Designing an antibody Fv against nucleoid-associated protein E6G12_08755

The target is nucleoid-associated protein E6G12_08755 from an Actinomycetes bacterium.

Target sequence: MSSFDMERLMQQAAQMQDQVQRMQDEAAQETAQSSVGGGLVKVTANGAGDVVAIEISPDAIDPDDPEALADLVLAGVNEALRSARVAVEAKAQQMLGDMGLGGLGLPGLGE

Starting design, numbered sequentially along each chain: VH: EVQLVESGGGLVQPGGSLRLSCAASEFTLSGKILSWVRQAPGKGLEWVSVIGGDDSTEYADSVKGRFTISRDSSKNTLYLQMNSLRAEDTAVYYCARLDVREMALYWGQGTLVTVSS VL: DIQMTQPPSPLFASVGDRVTITCRASQSVIRFLAWYQQKPGKAPKLLIYKASNLQSGVPSRFSGSGSETEFTLTISSLQPDDFATYYCQQNALVPLTFGQGTKVEIK

The predicted pose of the binder on its target:
Amino acid sequence: MSSFDMERLMQQAAQMQDQVQRMQDEAAQETAQSSVGGGLVKVTANGAGDVVAIEISPDAIDPDDPEALADLVLAGVNEALRSARVAVEAKAQQMLGDMGLGGLGLPGLGE
Amino acid sequence: EVQLVESGGGLVQPGGSLRLSCAASEFTLSGKILSWVRQAPGKGLEWVSVIGGDDSTEYADSVKGRFTISRDSSKNTLYLQMNSLRAEDTAVYYCARLDVREMALYWGQGTLVTVSS
Amino acid sequence: DIQMTQPPSPLFASVGDRVTITCRASQSVIRFLAWYQQKPGKAPKLLIYKASNLQSGVPSRFSGSGSETEFTLTISSLQPDDFATYYCQQNALVPLTFGQGTKVEIK
């Protein structure tokens, strides 16, 4: 392989790495919302694994049973995080398809 | 003596529409979490839809886009509008209140919907 | 969706027997699990809420236990009035799914 061929391959690899990084950053912006008990608690999470919002109906609050509220929040957080992971994978697969890379099968990025 | 009474069931042809009603006595439906649950003849219970205290709604995938749950607080009545009915929608339809402290359903008596040519 | 699984029907038993019915969830529902009894031609009736709490007016021979993914309804001494179908249901996440039901029949 000539030095000219090696330089071109290195430039292509760097461009691929930049595209993958941008895809990961964009996918991390994906959010999902869970709803527990018919709307008593709603939780929003993003693809970076952050819980970004918790909405609690006053009807979910029972001062005589604080564990019930904790259980509702726990269910909501776990489901929101799970749904956000699914949304990240779906978004990453779409972005790989848009770049013609849908066959790569990148872990955590879809395919 | 809390009571939910469903009505509006009957025989309807495939592709037809039907609106079920659920009247509450002894309590107000405003702000309550309410659900429709159905049971096909000889089969188990299947959740259909829920309306939250904030009037947010959720539906089973099998009915999404065809059924609409709603509440009329002035009439103290819950509704299920059923469009594009199919033979597999044949069931007894129960109205139920989800008690938020118990996280469990309190049931009406049911109304039969039959979808048949 | 959370799948709720009960033992197949029928479950044959005699008056006086201790009857146990299991319910398994495909993912944790913490303790948001209810048990209902249904007799032919009747609406379901709440027996147990939040996995282990006995509903007012339900005989003390009924009890519930379990959490997360595995739950049990127990009838300590089966009475003639207890021949019915029993359903578990999770009320944590939509769809609010039911088990298939377990019919308790006379042996």
């Amino acid at each position: 392989m000539s030095s000219f061929d090696m330089e071109r391959l290195m430039q292509q690899a760097a461009q691929m790495q930049d595209q993958v990084q941008r895809m990961q950053d964009e996918a991390a912006q994906e959010t999902a919302q869970s709803s527990v008990g018919g709307g008593l608690v709603k939780v929003t999470a993003n693809g970076a694994g952050d819980v970004v919002a918790i909405e609690i109906s006053p009807d979910a609050i029972d001062p005589d049973d604080p564990e019930a509220l904790a259980d509702l929040v726990l269910a909501g957080v776990n489901e929101a995080l799970r749904s956000a992971r699914v949304a990240v994978e779906a978004k990453a697969q779409q972005m790989l398809g848009d770049m013609g890379l849908g066959g790569l099968g990148l872990p955590g990025l879809g395919e | 003596e809390v009571q939910l009474v469903e009505s509006g069931g009957g025989l309807v042809q495939p592709g037809g529409s039907l609106r079920l009603s659920c009247a509450a006595s002894e309590f107000t439906l405003s702000g309550k979490i309410l659900s429709w649950v159905r049971q096909a003849p000889g089969k188990g219970l299947e959740w259909v839809s829920v309306i939250g205290g904030d009037d947010s709604t959720e539906y089973a995938d099998s009915v999404k886009g065809r059924f609409t749950i709603s509440r009329d607080s002035s009439k103290n009545t819950l509704y299920l509008q059923m469009n594009s009915l199919r033979a597999e929608d044949t069931a007894v339809y129960y109205c139920a209140r989800l008690d938020v402290r118990e996280m469990a359903l309190y049931w009406g008596q049911g109304t039969l919907v039959t979808v048949s040519s | 969706d959370i799948q709720m699984t009960q033992p197949p029907s029928p479950l044959f038993a005699s008056v006086g027997d201790r009857v146990t019915i299991t319910c398994r969830a495909s993912q944790s529902v913490i303790r948001f699990l209810a048990w209902y009894q249904q007799k032919p031609g009747k609406a379901p009736k709440l027996l147990i809420y939040k996995a282990s709490n006995l509903q007012s007016g339900v005989p003390s021979r009924f009890s519930g236990s379990g959490s997360e993914t595995e739950f049990t309804l127990t009838i300590s001494s089966l009475q003639p009035d207890d021949f019915a179908t029993y359903y578990c249901q999770q009320n944590a996440l939509v769809p609010l799914t039911f088990g298939q039901g377990t019919k308790v029949e006379i042996k």

All structures and outcomes here are computed predictions, unconfirmed by experiment.

Problem: Were the binder to carry VL A92L, how would it fare against the starting design?

Solution: Likely better. In CDR-L3, Leu92 keeps alanine's backbone hydrogen bond to target Gly37 and adds packing against target Val36 and Ala75. Covering these nonpolar residues probably helps, although VL Ile30 loses touch with target Leu74 and Ala75. This mutant becomes the working design.

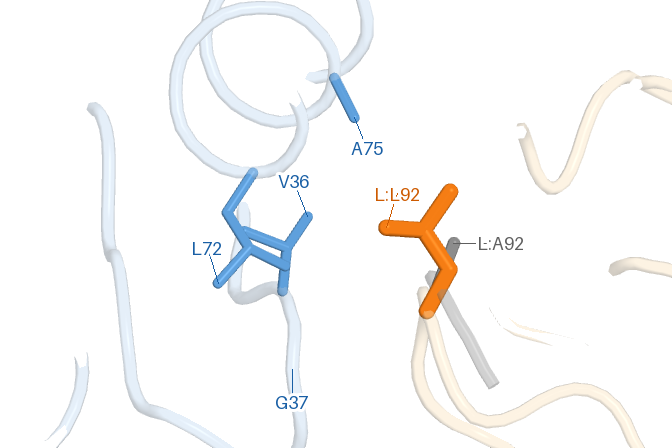
VL A92L near target Val36, Gly37 and Ala75, with the old side chain gray, the new one orange and target residues blue. In every panel, a dashed line is a polar contact in that particular model; the text goes by what most predictions agree on, which may be fewer bonds.

Problem: How would predicted binding shift with VL L92V?

Solution: It would likely weaken. Valine retains the contacts with target Val36 and Gly37 but misses Ala75, suggesting that leucine's reach matters. Leu92 stays.

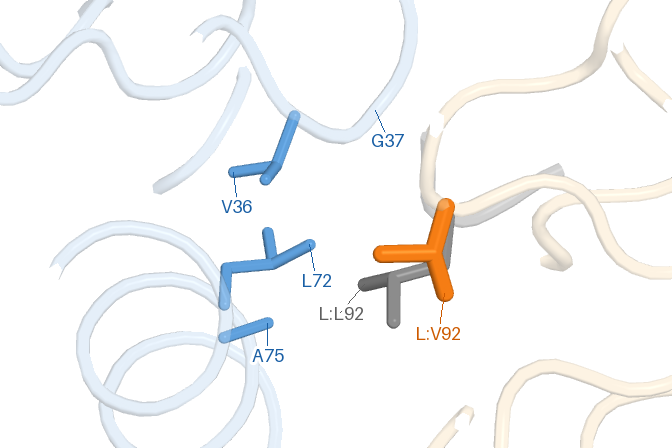
VL L92V near target Val36, Gly37 and Ala75.

Problem: Suppose VH D54G were present. Would this be a poorer binder?

Solution: Yes, it is predicted to be poorer. Asp54 in CDR-H2 forms a salt bridge with target Lys42, whereas glycine makes no lasting contact. The lost charge pair or a looser loop could be responsible, and the edit is dropped.

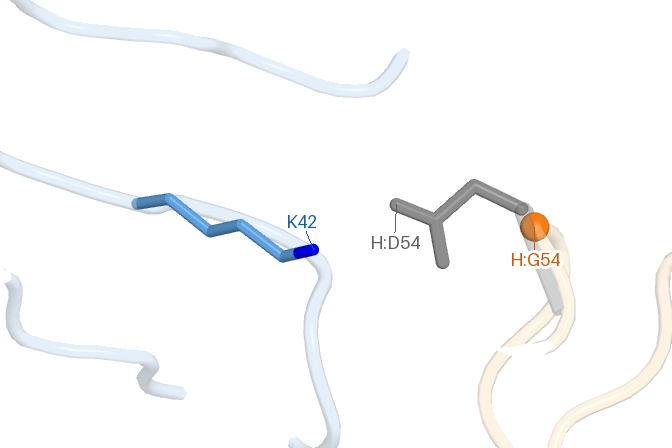
VH D54G near target Lys42.

Problem: Do VL I30L and L92Y undermine the working design?

Solution: Yes, severely, with no reliable binding pose predicted. Ile30 in CDR-L1 ordinarily rests against target Asp71. Tyrosine may be too bulky for Leu92's place beside target Val36 and Ala75, but the two edits cannot be separated. Neither is kept.

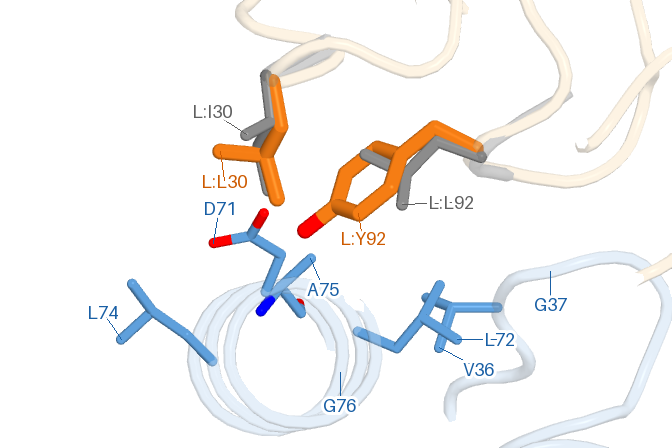
VL L92Y and I30L overlaid on the earlier pose, near target Val36, Asp71 and Ala75.

Problem: How would a mutant with VH G31N and VL L92F fare against the working design?

Solution: Likely far worse, again without a dependable pose. VH Gly31 only grazes target Asp59. A second failure involving a ring at VL 92 hints at crowding there, though the asparagine may contribute. Both edits are discarded.

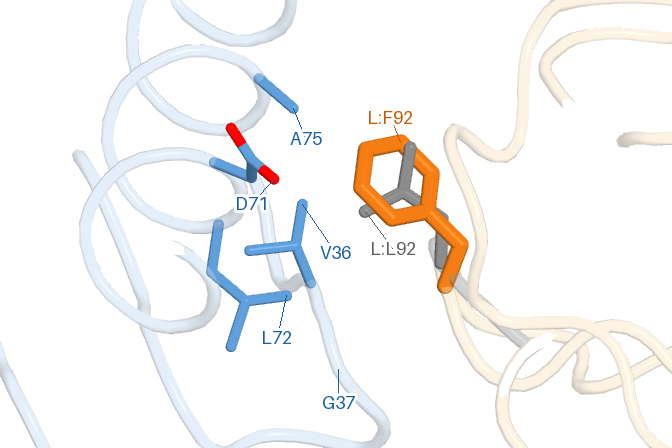
VL L92F near target Val36, Gly37 and Ala75.

Problem: How would predicted binding shift with VH D54A and M103L plus VL R31Y and V94T?

Solution: It would probably strengthen. VL Tyr31 replaces arginine's salt bridges to target Asp65 and Asp71 with a hydrogen bond to Asp71. VL Thr94 forms a backbone hydrogen bond with target Ser35, which valine only brushed. VH Leu103 lies against target Gly37 as methionine did, while VH Ala54 gives up the bridge to target Lys42. Those salt bridges are evidently dispensable in this combination, but no single edit can be credited. All four enter the working design.

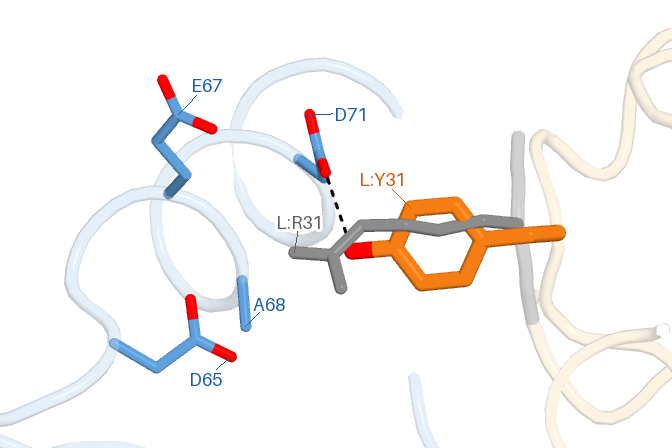
VL R31Y near target Asp65, Ala68 and Asp71.

Problem: Suppose VH R101K were present. Would this be a poorer binder?

Solution: No, it is predicted to be about as good. Arg101 in CDR-H3 packs and pairs its charge with target Asp62 and hydrogen-bonds to the backbone of target Asp59. Lysine hardly reaches Asp62, so the contacts do not explain the tie, though retaining positive charge may help. Arg101 stays.

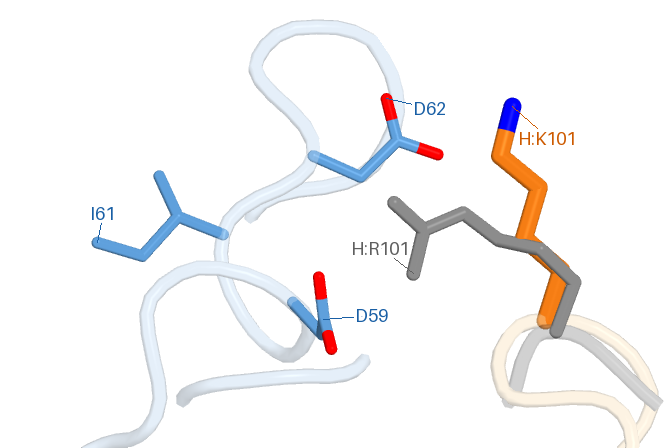
VH R101K near target Asp59, Ile61 and Asp62.

Problem: Do VL Q27N, I30E, L93Q and T94H undermine the working design?

Solution: Yes, greatly, and no trustworthy pose is predicted. VL Glu30 could be repelled by target Asp71, and VL Gln93 replaces a leucine that packs against target Glu79. The positions bordering target Glu79 and Ser35, VL 27 and 94, also change, so the cause is uncertain. None is kept.

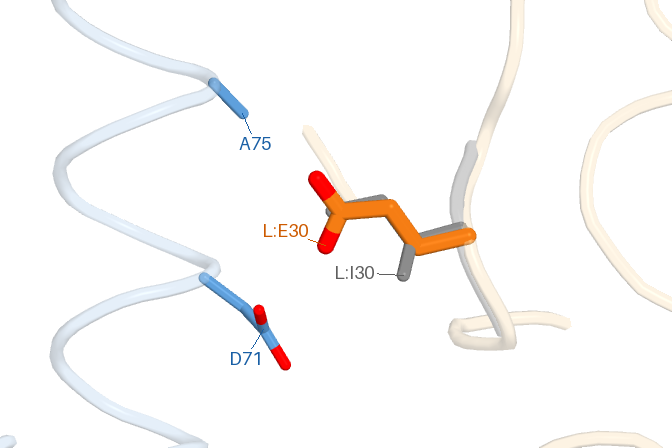
VL I30E overlaid on the earlier pose, near target Asp71 and Ala75.

Problem: How would a mutant with VH E58D, R101K and L103F plus VL Y31D fare?

Solution: Likely on par with the working design. VH Phe103 extends the packing from target Gly37 to Leu40 and Leu72. Meanwhile, VH Asp58 loses glutamate's salt bridge to target Lys42, VH Lys101 only skims target Asp62, and VL Asp31 brings a like charge near target Asp71. Gains and losses may cancel, and the working design stands.

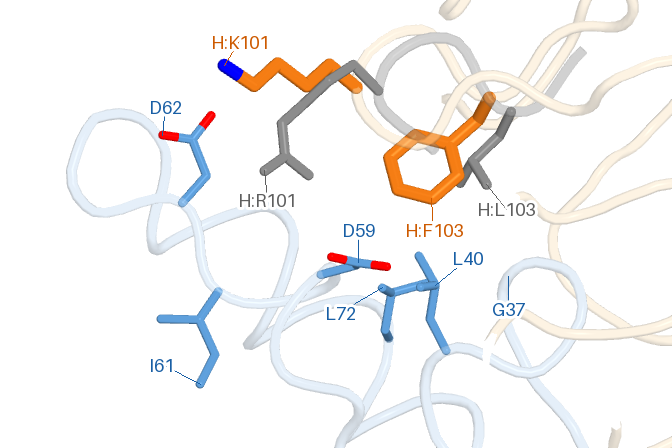
VH L103F and R101K near target Leu40, Asp62 and Leu72.

Problem: How would predicted binding shift with VL I30N and L93N?

Solution: It would likely weaken sharply, leaving no credible pose. Both edits put polar amides where nonpolar side chains rest against the target helix, at Asp71 and Glu79. Even these acidic residues seem to offer carbon surfaces worth covering. Both edits are dropped.

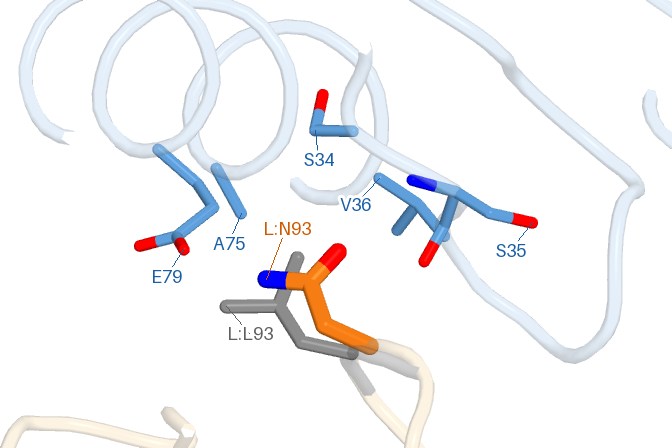
VL L93N overlaid on the earlier pose, near target Val36, Ala75 and Glu79.

Problem: Suppose VH V100L were present. Would this be a poorer binder?

Solution: Yes, it is expected to be poorer. Leucine keeps valine's contact with target Leu40 and also reaches Asp59, but neighboring VH Arg101 loses its hydrogen bond to that residue's backbone. The longer side chain may nudge CDR-H3 out of place. Val100 stays.

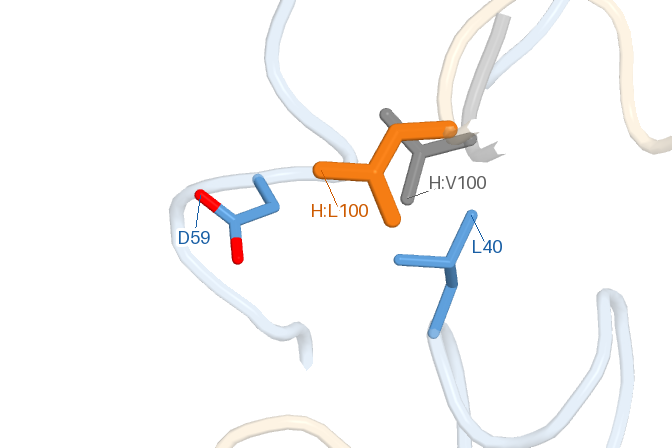
VH V100L near target Leu40 and Asp59.

Problem: Do VH L98R and VL I30L undermine the working design?

Solution: Yes, the predicted loss is large. VH Arg98 hydrogen-bonds to the backbone of target Gly37, which leucine only grazed. However, VH Ile33 and Val100 lose their packing against target Gly38 and Leu40, respectively, and VL Leu30 sits loosely by target Asp71. New polar contacts apparently cannot replace that close fit. Neither edit is kept.

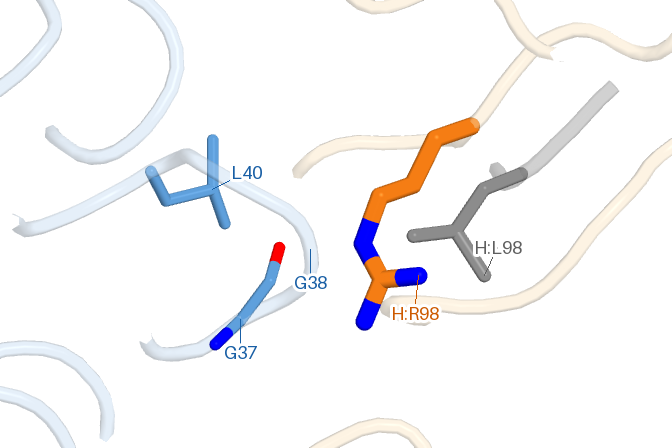
VH L98R near target Gly37, Gly38 and Leu40.

Problem: How would a mutant with VH I33V and VL L93Q fare against the working design?

Solution: Likely far worse, with no convincing pose. Valine shortens the CDR-H1 side chain covering target Gly38 and Leu40, while glutamine again puts a polar group in place of the leucine at target Glu79. Either could be responsible, and both are discarded.

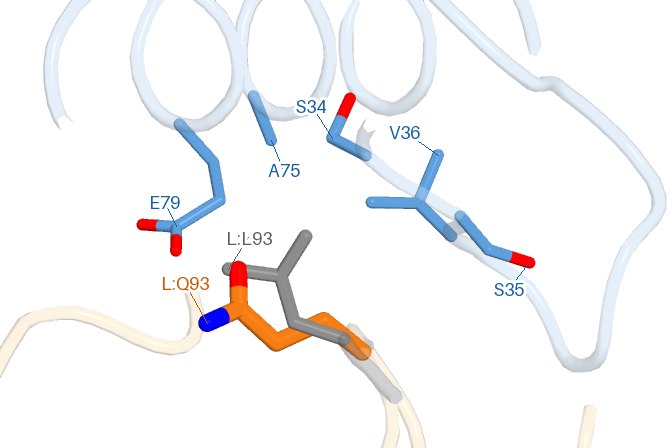
VL L93Q overlaid on the earlier pose, near target Val36, Ala75 and Glu79.

Problem: How would predicted binding shift with VH E58I and R101K plus VL I30T and F32V?

Solution: It would likely weaken. VH Lys101 keeps a salt bridge with target Asp62, but VH Ile58 cannot pair with target Lys42. The smaller VL Thr30 and Val32 abandon the packing against target Asp71 and Leu72, a plausible source of the decline. The working design stands.

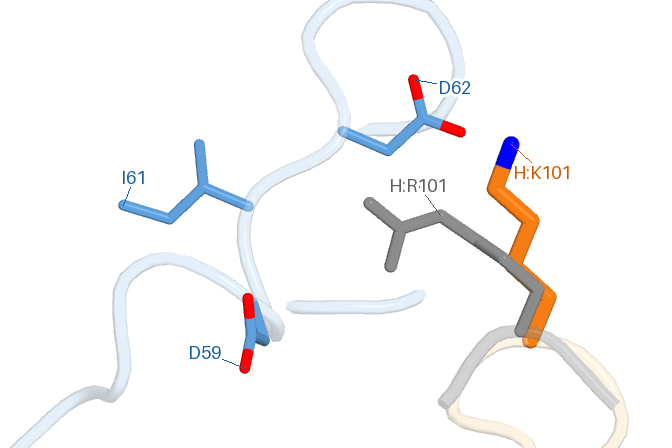
VH R101K near target Asp59, Ile61 and Asp62.

Problem: Suppose VH I33M and VL N91T were present. Would this be a poorer binder?

Solution: No, it is predicted to be better. VH Met33 covers target Gly38 and Leu40 as isoleucine did, and VL Thr91, like asparagine, only brushes the target's glycine loop. Flexible methionine may fit more snugly, but the contacts do not explain the gain. Both edits join the working design.

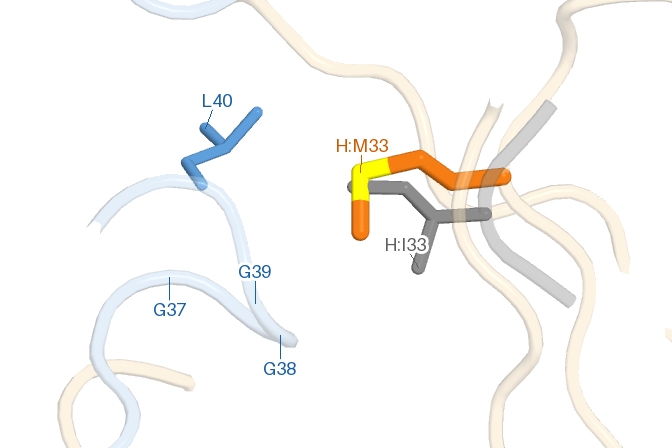
VH I33M near target Gly38 and Leu40.

Problem: Do VH S56E and R101F plus VL Q27N and T94L undermine the working design?

Solution: Yes, heavily, and no reliable pose is predicted. Phenylalanine cannot reproduce VH Arg101's salt bridge to target Asp62 or its hydrogen bonds to the Asp59 and Ile61 backbone. That may matter, but the residues beside target Lys42, Glu79 and Ser35 change too. None is kept.

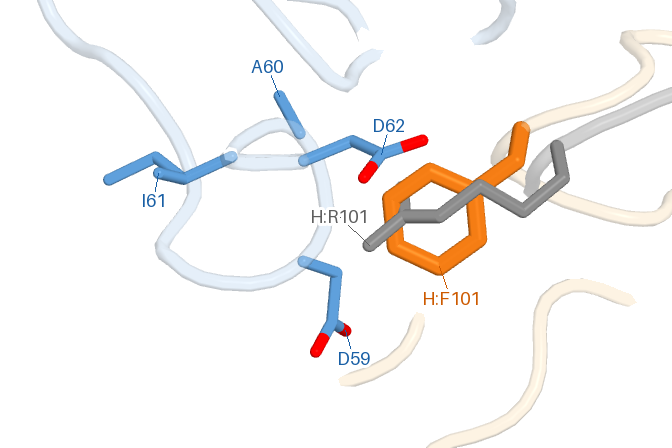
VH R101F near target Asp59, Ile61 and Asp62.

Problem: How would a mutant with VH L103Y and VL I30F fare against the working design?

Solution: Likely worse. VH Tyr103 trades contact with target Gly37 for Leu40 and Leu72, while VL Phe30 moves from target Asp71 to Ala75. The rings find new partners but may fit less well, and both are dropped.

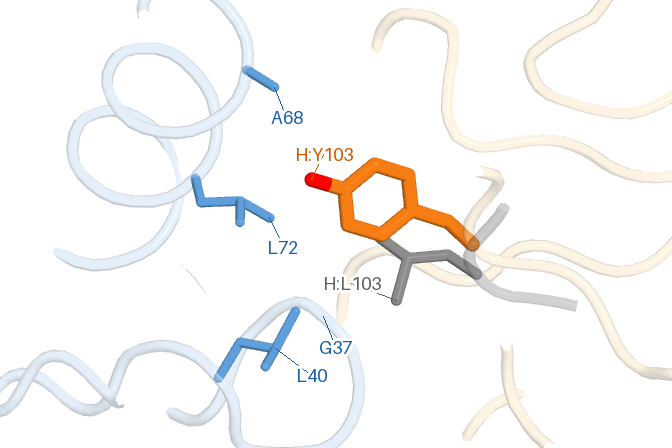
VH L103Y near target Gly37, Leu40 and Leu72.

The best design carries VH I33M, D54A and M103L with VL R31Y, N91T, A92L and V94T. It is predicted to bind far better than the start, with moderate confidence in the modelled interface.

Final design: VH: EVQLVESGGGLVQPGGSLRLSCAASEFTLSGKMLSWVRQAPGKGLEWVSVIGGADSTEYADSVKGRFTISRDSSKNTLYLQMNSLRAEDTAVYYCARLDVRELALYWGQGTLVTVSS VL: DIQMTQPPSPLFASVGDRVTITCRASQSVIYFLAWYQQKPGKAPKLLIYKASNLQSGVPSRFSGSGSETEFTLTISSLQPDDFATYYCQQTLLTPLTFGQGTKVEIK

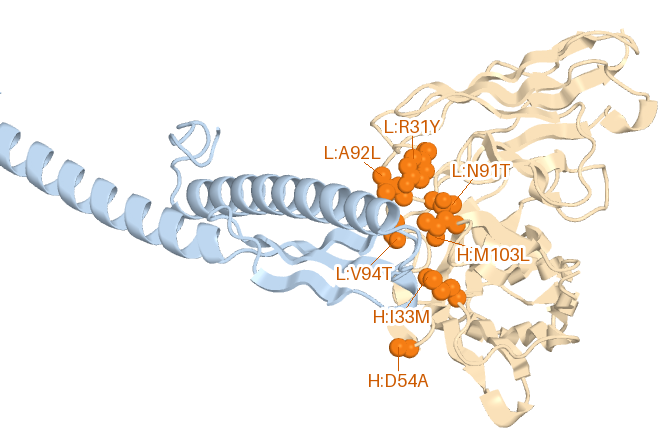
The final complex, with the target pale blue, the binder pale orange and side chains that differ from the start as orange spheres.

The predictions favor close nonpolar packing around the target's Gly37 to Leu40 stretch, supplied by VH Met33, Val100 and Leu103. They favor leucine at VL 92 to span target Val36 and Ala75, with backbone hydrogen bonds from VL 92 and 94 to target Gly37 and Ser35. Along the target helix, VL Ile30, Tyr31, Phe32 and Leu93 cover Asp71, Leu72 and Glu79. Near target Asp62, arginine or lysine suits VH 101.

The predictions disfavor valine at VL 92, leucine at VH 100 and glycine at VH 54. Rings at VL 92, polar residues at VL 93 and any replacement of VL Ile30 also look best avoided, though these appear only alongside other edits.